# Fitting a minibinder to a charged site on a NUDIX protein

This site on a Streptomyces NUDIX domain-containing protein mixes acidic patches, basic side chains and exposed nonpolar groups. A binder must complement each in the right place, repaying the cost of stripping water from charged atoms.

Target sequence: MNTVAVGASAGALVTDEQGRVLLVKPTYKAGWNFPGGRIDVGENPSAACARELREELGLELAVGELMVHAWVLLPDGRAHVYYVFDAGVLAAVRCEAIVLPVDELSEHRFMKPDDIGPDVLPAPACGLWQATLKARTTRRPCYIEEIDLRGER

Starting 68-residue minibinder: MTRRERGAAELERLRRELVRLMRAAPRILERALGVDPGDVAPDFGWSPSSLRRHLRRARRAIRRARRR

The predicted pose of the binder on its target:
Amino acid sequence: MNTVAVGASAGALVTDEQGRVLLVKPTYKAGWNFPGGRIDVGENPSAACARELREELGLELAVGELMVHAWVLLPDGRAHVYYVFDAGVLAAVRCEAIVLPVDELSEHRFMKPDDIGPDVLPAPACGLWQATLKARTTRRPCYIEEIDLRGER
Amino acid sequence: MTRRERGAAELERLRRELVRLMRAAPRILERALGVDPGDVAPDFGWSPSSLRRHLRRARRAIRRARRR
């Protein structure tokens, strides 16, 4: 059977009151990422996003509208689907209440959008970030039919 | 050993354990987990927490199957 099978992940755009973007740093790989992770069996994307925010930040956040939906072709040719949701603006007291699972995430940082480049977010996260910026500007979700990581990428 | 090296090693340890269980009970675990061993590659967005969740589900499914 040649039906496509895909993995799926959901991430969140969380900002502070100054418009800085919350990124987290995994202990097990290089670079930063959105808070988020893999969608489990029995979850929809927004439920997975909310669960990941509880696990990774120790916070109950309202998961809002979809900002990005992306089809990613991985280096081995398999596909992975990414969702980015708007999780809103986090008041300063809640930013101070963030508690990371230290065995999985080594730090978090609120970064100015202008400081977030490919040196901060490795692929495919850098493409998801660019689409997030576009979705904010257009006020419409951004669909990316293909982020291609195959080969030497 | 650095923190990243320890984190990468833990991820790999959890991955190997999950793959080992799936090879031992493939029909049970492919249905219970919704993935196959090829899907447990590092670049499919796996984290230690997601692997630990899947390991817990795997062990529970095996225990349930043995009680029948």

All structures and outcomes here are computed predictions, and real binding may differ.

Initially, the binder's first helix lies against target Thr27, Tyr28 and Ala30. Binder Asp39 pairs with target Arg78, while loop residues Phe44 and Trp46 rest against target Leu74 and Arg38. In the binder's fourth helix, Ser49, Arg52 and Arg53 meet acidic target residues.

## Trial 1: R3L, A8F, D39A

Together, R3L, A8F and D39A are expected to leave affinity about unchanged. Binder Leu3 keeps target Thr27 but loses Ser106, Phe8 settles against target Tyr28 and Lys29, and Ala39 gives up the salt bridge to target Arg78. Added packing may offset the losses. The starting design stays.

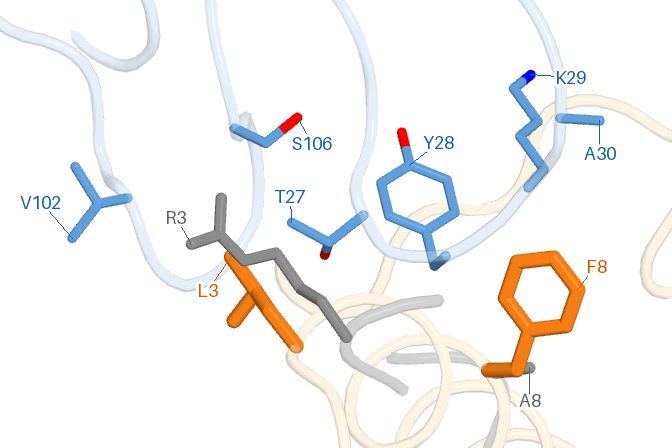
R3L and A8F, with old side chains in gray, new ones in orange, and target residues including Thr27, Tyr28 and Lys29 in blue. Here and below, any dashes link polar atoms that lie close in one sampled model; some don't hold up in repeat predictions, and the text doesn't count them.

## Trial 2: A8E, F44P

The pair A8E and F44P is expected to enhance affinity, and both replacements are carried forward. Binder Glu8 leans on target Tyr28, which alanine only grazed. Pro44 keeps target Leu74, adds Pro124, and moves its backbone hydrogen bond from Arg38 to Lys29.

Nearby, binder Asp43 gains salt bridges to target Arg38 and Arg78, and the Pro42 backbone bonds to Arg78, which loses its bridge to binder Asp39. Proline may favor a useful loop shape, though neither replacement is tested alone.

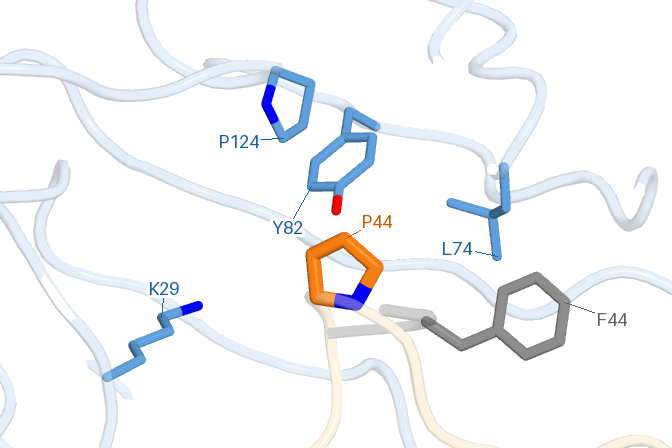
F44P near target Lys29, Leu74 and Pro124, with the old binder laid onto the new pose.

## Trial 3: D43S, R52L

D43S with R52L is expected to reduce affinity greatly. Serine removes the loop charge paired with target Arg38 and Arg78, and leucine removes the fourth-helix charge now paired with target Glu104. Either loss could matter, but the variant cannot be placed reliably. Both replacements are dropped.

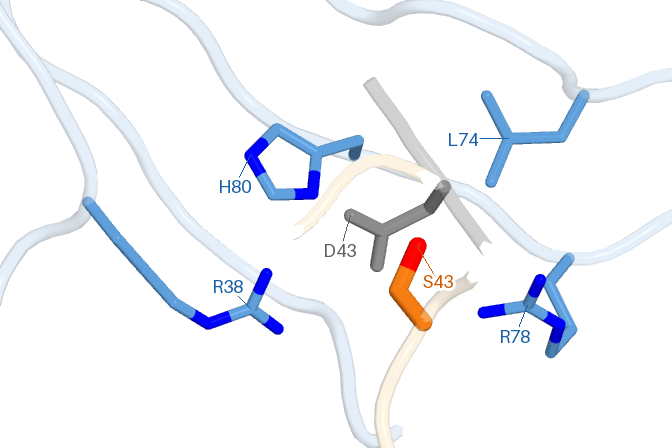
D43S laid onto the earlier pose, near target Arg38, Leu74 and Arg78.

## Trial 4: P42L, D43E, W46R, S49N

Combining P42L, D43E, W46R and S49N is expected to reduce affinity, so the best design so far stands. The new geometry is uncertain. Replacing binder Trp46 with arginine could bring like charges together at target Arg38, and Asn49 may fit target Glu104 less well than the hydrogen-bonding serine.

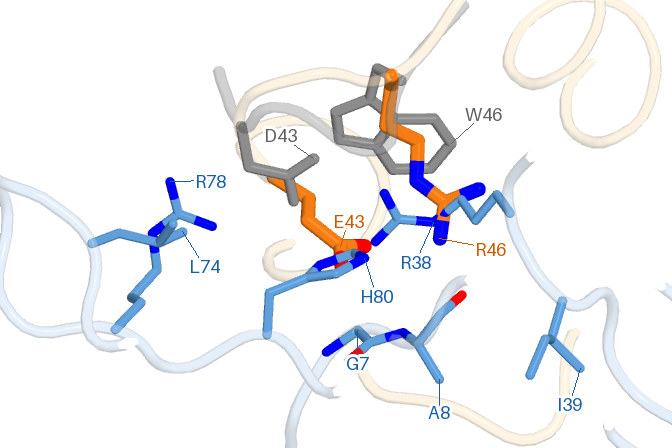
D43E and W46R superimposed on the earlier pose, beside target Arg38, Leu74 and Arg78.

## Trial 5: E8D, L11F, P44R, S49P

E8D, L11F, P44R and S49P are expected to reduce affinity sharply and are discarded. The first two alter the binder's contacts with target Tyr28. Arg44 puts a charge where proline met target Leu74, and Pro49 lacks both the hydroxyl and the backbone NH that serine offers target Glu104. Without a dependable structure, these remain possible causes.

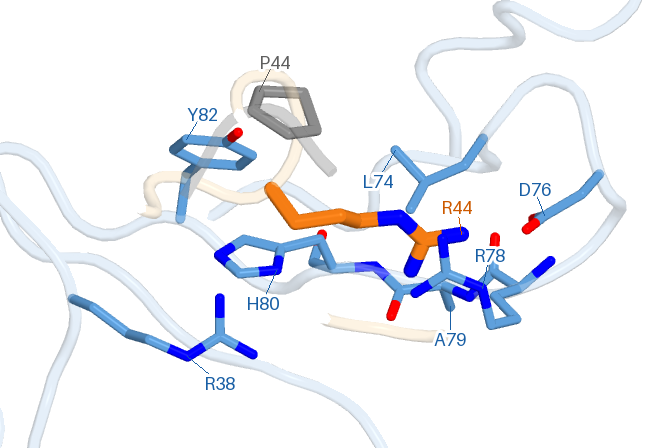
P44R placed on the earlier pose, among target Arg38, Leu74, Arg78 and His80.

## Trial 6: R3E, R4W, R53P

A large reduction in affinity is expected from R3E, R4W and R53P, and none is kept. Binder Arg3 and Arg4 lay along the target's Thr27 to Ala30 loop, while Arg53 formed salt bridges with target Asp40, Glu52 and Glu55. Proline removes that charge and may distort the fourth helix, although no trustworthy arrangement emerges.

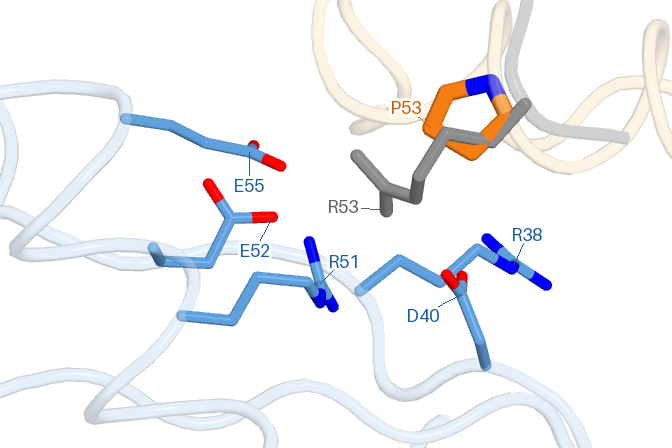
R53P overlaid on the earlier pose, near target Asp40, Glu52 and Glu55.

## Trial 7: E8P, A41K, G45P, S47T

The set E8P, A41K, G45P and S47T is expected to reduce affinity strongly and is set aside. Its placement is unresolved. Prolines could strain the binder's first helix and interface loop, Lys41 adds positive charge near target arginines, and Thr47 adds a methyl group beside target Tyr28.

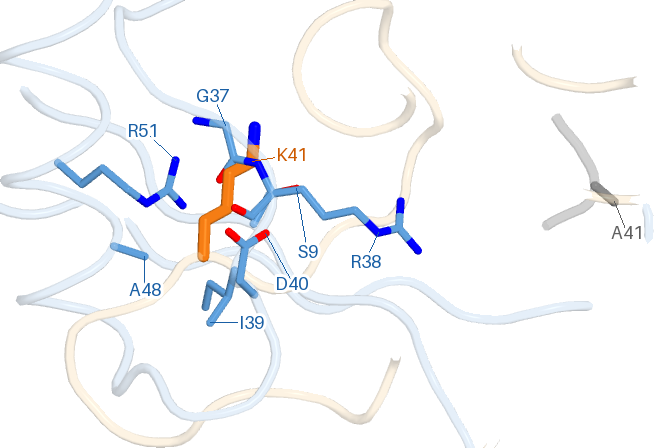
A41K laid onto the earlier pose, near target Arg38, Asp40 and Arg51.

## Trial 8: E8Y, D39E, R53V

Introducing E8Y, D39E and R53V is expected to reduce affinity greatly, leaving the design from trial 2 in place. Valine cannot reproduce binder Arg53's salt bridges to the target's acidic patch. That is a plausible cause, but the complex is uncertain, and the larger side chains near target Tyr28 and Arg78 could contribute.

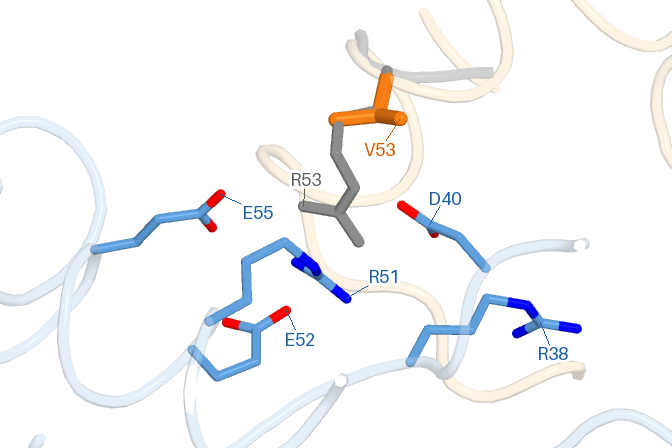
R53V superimposed on the earlier pose, beside target Asp40, Glu52 and Glu55.

## Trial 9: P42N, D43G, H54S

P42N, D43G and H54S are expected to enhance affinity greatly, and all enter the best design so far. Binder Asn42 loses the backbone bond to target Arg78, Gly43 loses the bridges to Arg38 and Arg78, and Ser54 makes no lasting contact where histidine brushed target Arg38 and Asp40.

Other binder residues take over: Asp36 pairs with Arg78, Asp39 pairs with Arg38, and the Pro44 backbone switches from target Lys29 to Arg38. Glycine's flexibility may permit this rearrangement. Asp43 is dispensable here, which casts suspicion on R52L in trial 3.

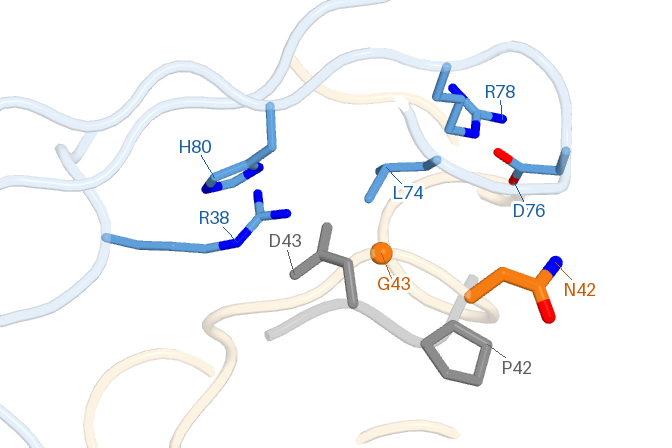
D43G and P42N near target Arg38, Asp76 and Arg78.

## Trial 10: R4Y, E8Q, L33F, G45L

With R4Y, E8Q, L33F and G45L, expected affinity is much reduced, and the variant is dropped. Binder Tyr4 and Gln8 remove charges beside the target's Tyr28 to Ala30 stretch, and Phe33 adds bulk near target Val41. Leu45 may suit the polar surroundings of target Ser9 and Arg38 poorly. No reliable structure separates these possibilities.

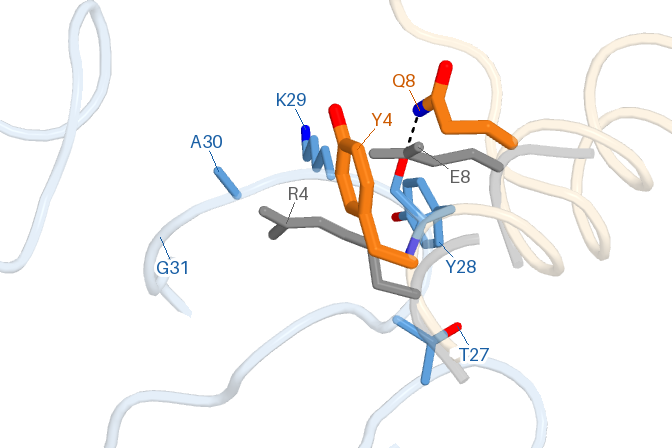
R4Y and E8Q beside target Tyr28, Lys29 and Ala30.

## Trial 11: E10L, P37I, D39E, G45D

The combination of E10L, P37I, D39E and G45D is expected to enhance affinity and becomes the best design so far. The longer binder Glu39 bridges both target Arg38 and Arg78, where aspartate bridged only Arg38. Asp45 turns glycine's faint contact into a hydrogen bond with target Ser9 and adds a salt bridge to Lys29.

Binder Leu10 only skims target Asp103 and Ile37 has no stable partner, so the acids are the likelier contributors. Elsewhere, binder Ser47 gains a hydrogen bond to target Glu104, and Arg52 shifts from Glu104 to Asp103.

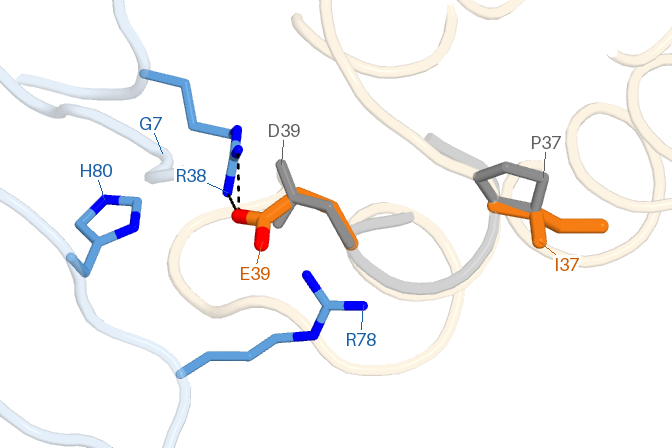
D39E and P37I, with target Arg38, Arg78 and His80.

## Trial 12: T2S, A9R, E12A

T2S, A9R and E12A are expected to have little effect on affinity. These positions in and just before the binder's first helix make no persistent target contact with either set of side chains. None is adopted.

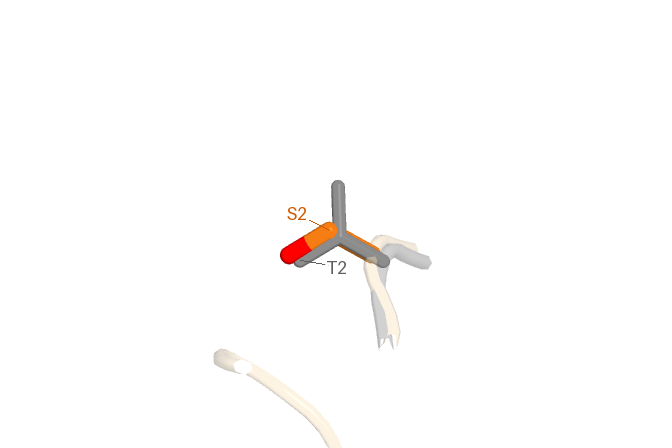
T2S, with no target residue close enough to draw.

## Trial 13: R16A, I28V, L51F

After R16A, I28V and L51F, expected affinity is essentially the same. The replacements sit in the binder's first, second and fourth helices and do not engage the target before or after. The best design so far is retained.

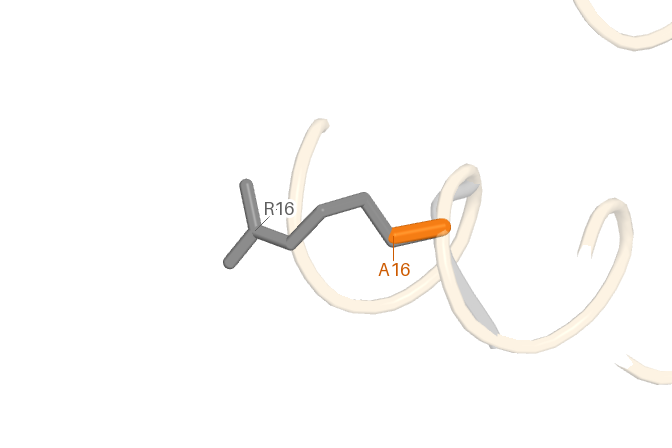
R16A, with no target residue within drawing range.

## Trial 14: I28V, L55I, R63A

No appreciable change in affinity is expected from I28V, L55I and R63A, which are not kept. All lie outside the interface, in the binder's second and fourth helices. Binder Arg4 gains a hydrogen bond to the backbone of target Lys29, without evident benefit.

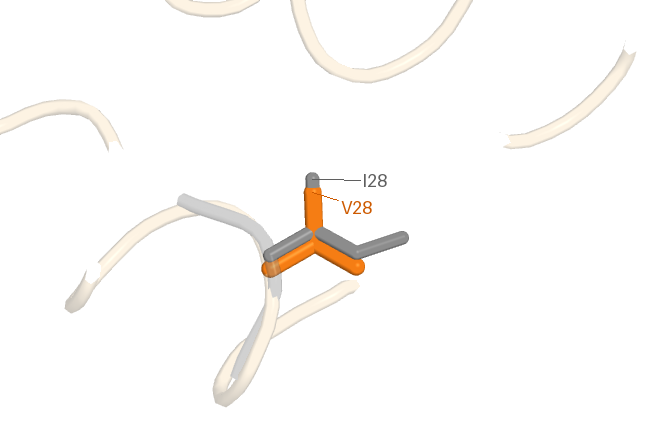
I28V, with no target residue near enough to show.

## Trial 15: E8Y, P44N, R53W

E8Y, P44N and R53W are expected to reduce affinity severely and are rejected. Binder Tyr8 adds a hydrogen bond to the backbone of target Ala30, and Asn44 adds one to Tyr82 while preserving proline's contacts. However, Trp53 merely rests against target Asp40, losing the bridges to Asp40, Glu52 and Glu55. Binder Ser47 also loses its bond to target Glu104, and binder Arg4 approaches the like charge of target Lys25. The new hydrogen bonds apparently cannot repay these costs.

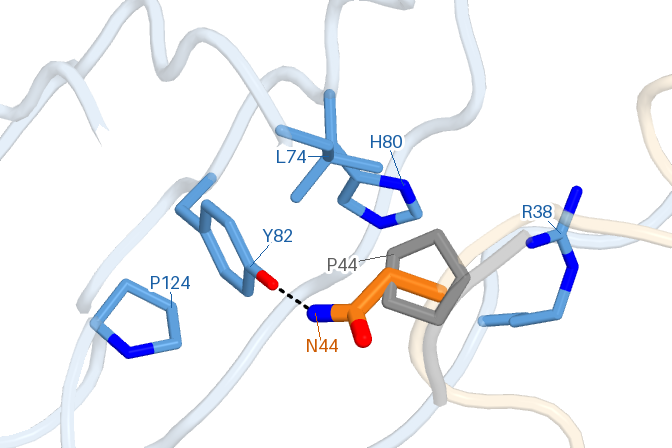
P44N among target Arg38, Leu74, His80 and Tyr82.

## Trial 16: R3S, G43E, P44Y, S47D

Jointly, R3S, G43E, P44Y and S47D are expected to reduce affinity greatly, so none is carried forward. Binder Ser3 shortens a side chain that touched target Thr27 and Ser106, Glu43 and Tyr44 may reshape the loop, and Asp47 could repel target Glu104. The variant's position is too uncertain to confirm any of this.

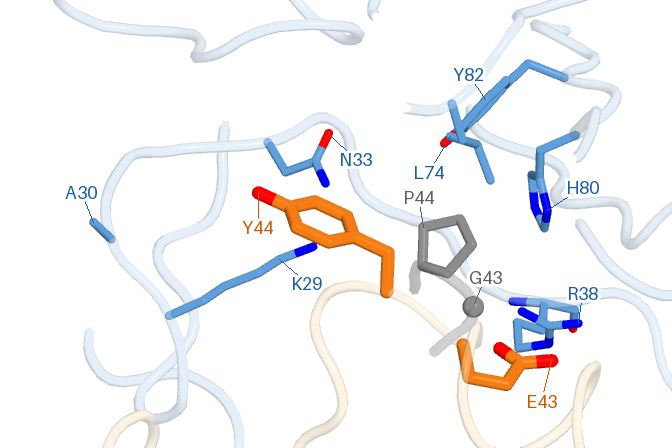
P44Y and G43E laid onto the earlier pose, near target Lys29, Arg38 and Leu74.

## What this target wants from a binder

The best design overall comes from trial 11, with predicted affinity far above that of the start. It carries A8E, E10L, P37I, D39E, P42N, D43G, F44P, G45D and H54S.

Final sequence: MTRRERGEALLERLRRELVRLMRAAPRILERALGVDIGEVANGPDWSPSSLRRSLRRARRAIRRARRR

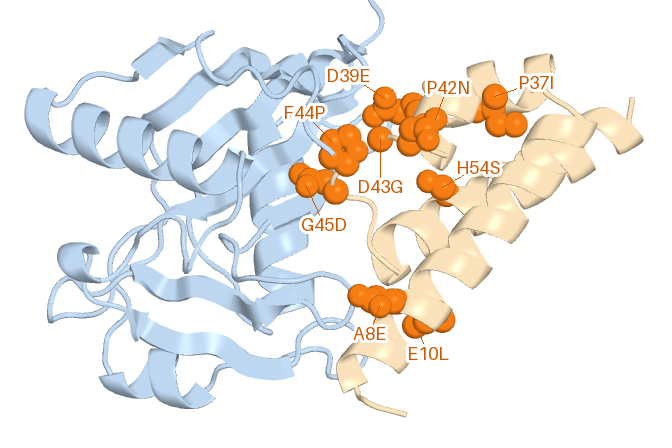
The final complex, with the target pale blue, the binder pale orange, and side chains that differ from the start as orange spheres.

The predictions favor acids facing the target's basic residues: binder Asp36 at Arg78, Glu39 at Arg38 and Arg78, and Asp45 at Lys29. Opposite the target's acids, they favor hydroxyls and positive charges: binder Ser47 and Ser49 at Glu104, Arg52 at Asp103, and Arg53 at Asp40, Glu52 and Glu55.

Close packing completes the modelled interface. Compact binder Pro44, beside flexible Gly43, meets target Leu74 and His80, and aromatic Trp46 covers target Arg38. Binder Glu8, Leu11 and Pro48 gather around target Tyr28, with the long binder Arg3 and Arg4 along the same target loop.

The predictions argue against giving up binder Arg53, since every variant lacking it fares far worse, and suggest caution with new prolines in helices or bulky residues at binder positions 44 and 45. Replacements confined to positions away from the interface offer little. Because every trial combines replacements, these preferences for individual positions remain inferences.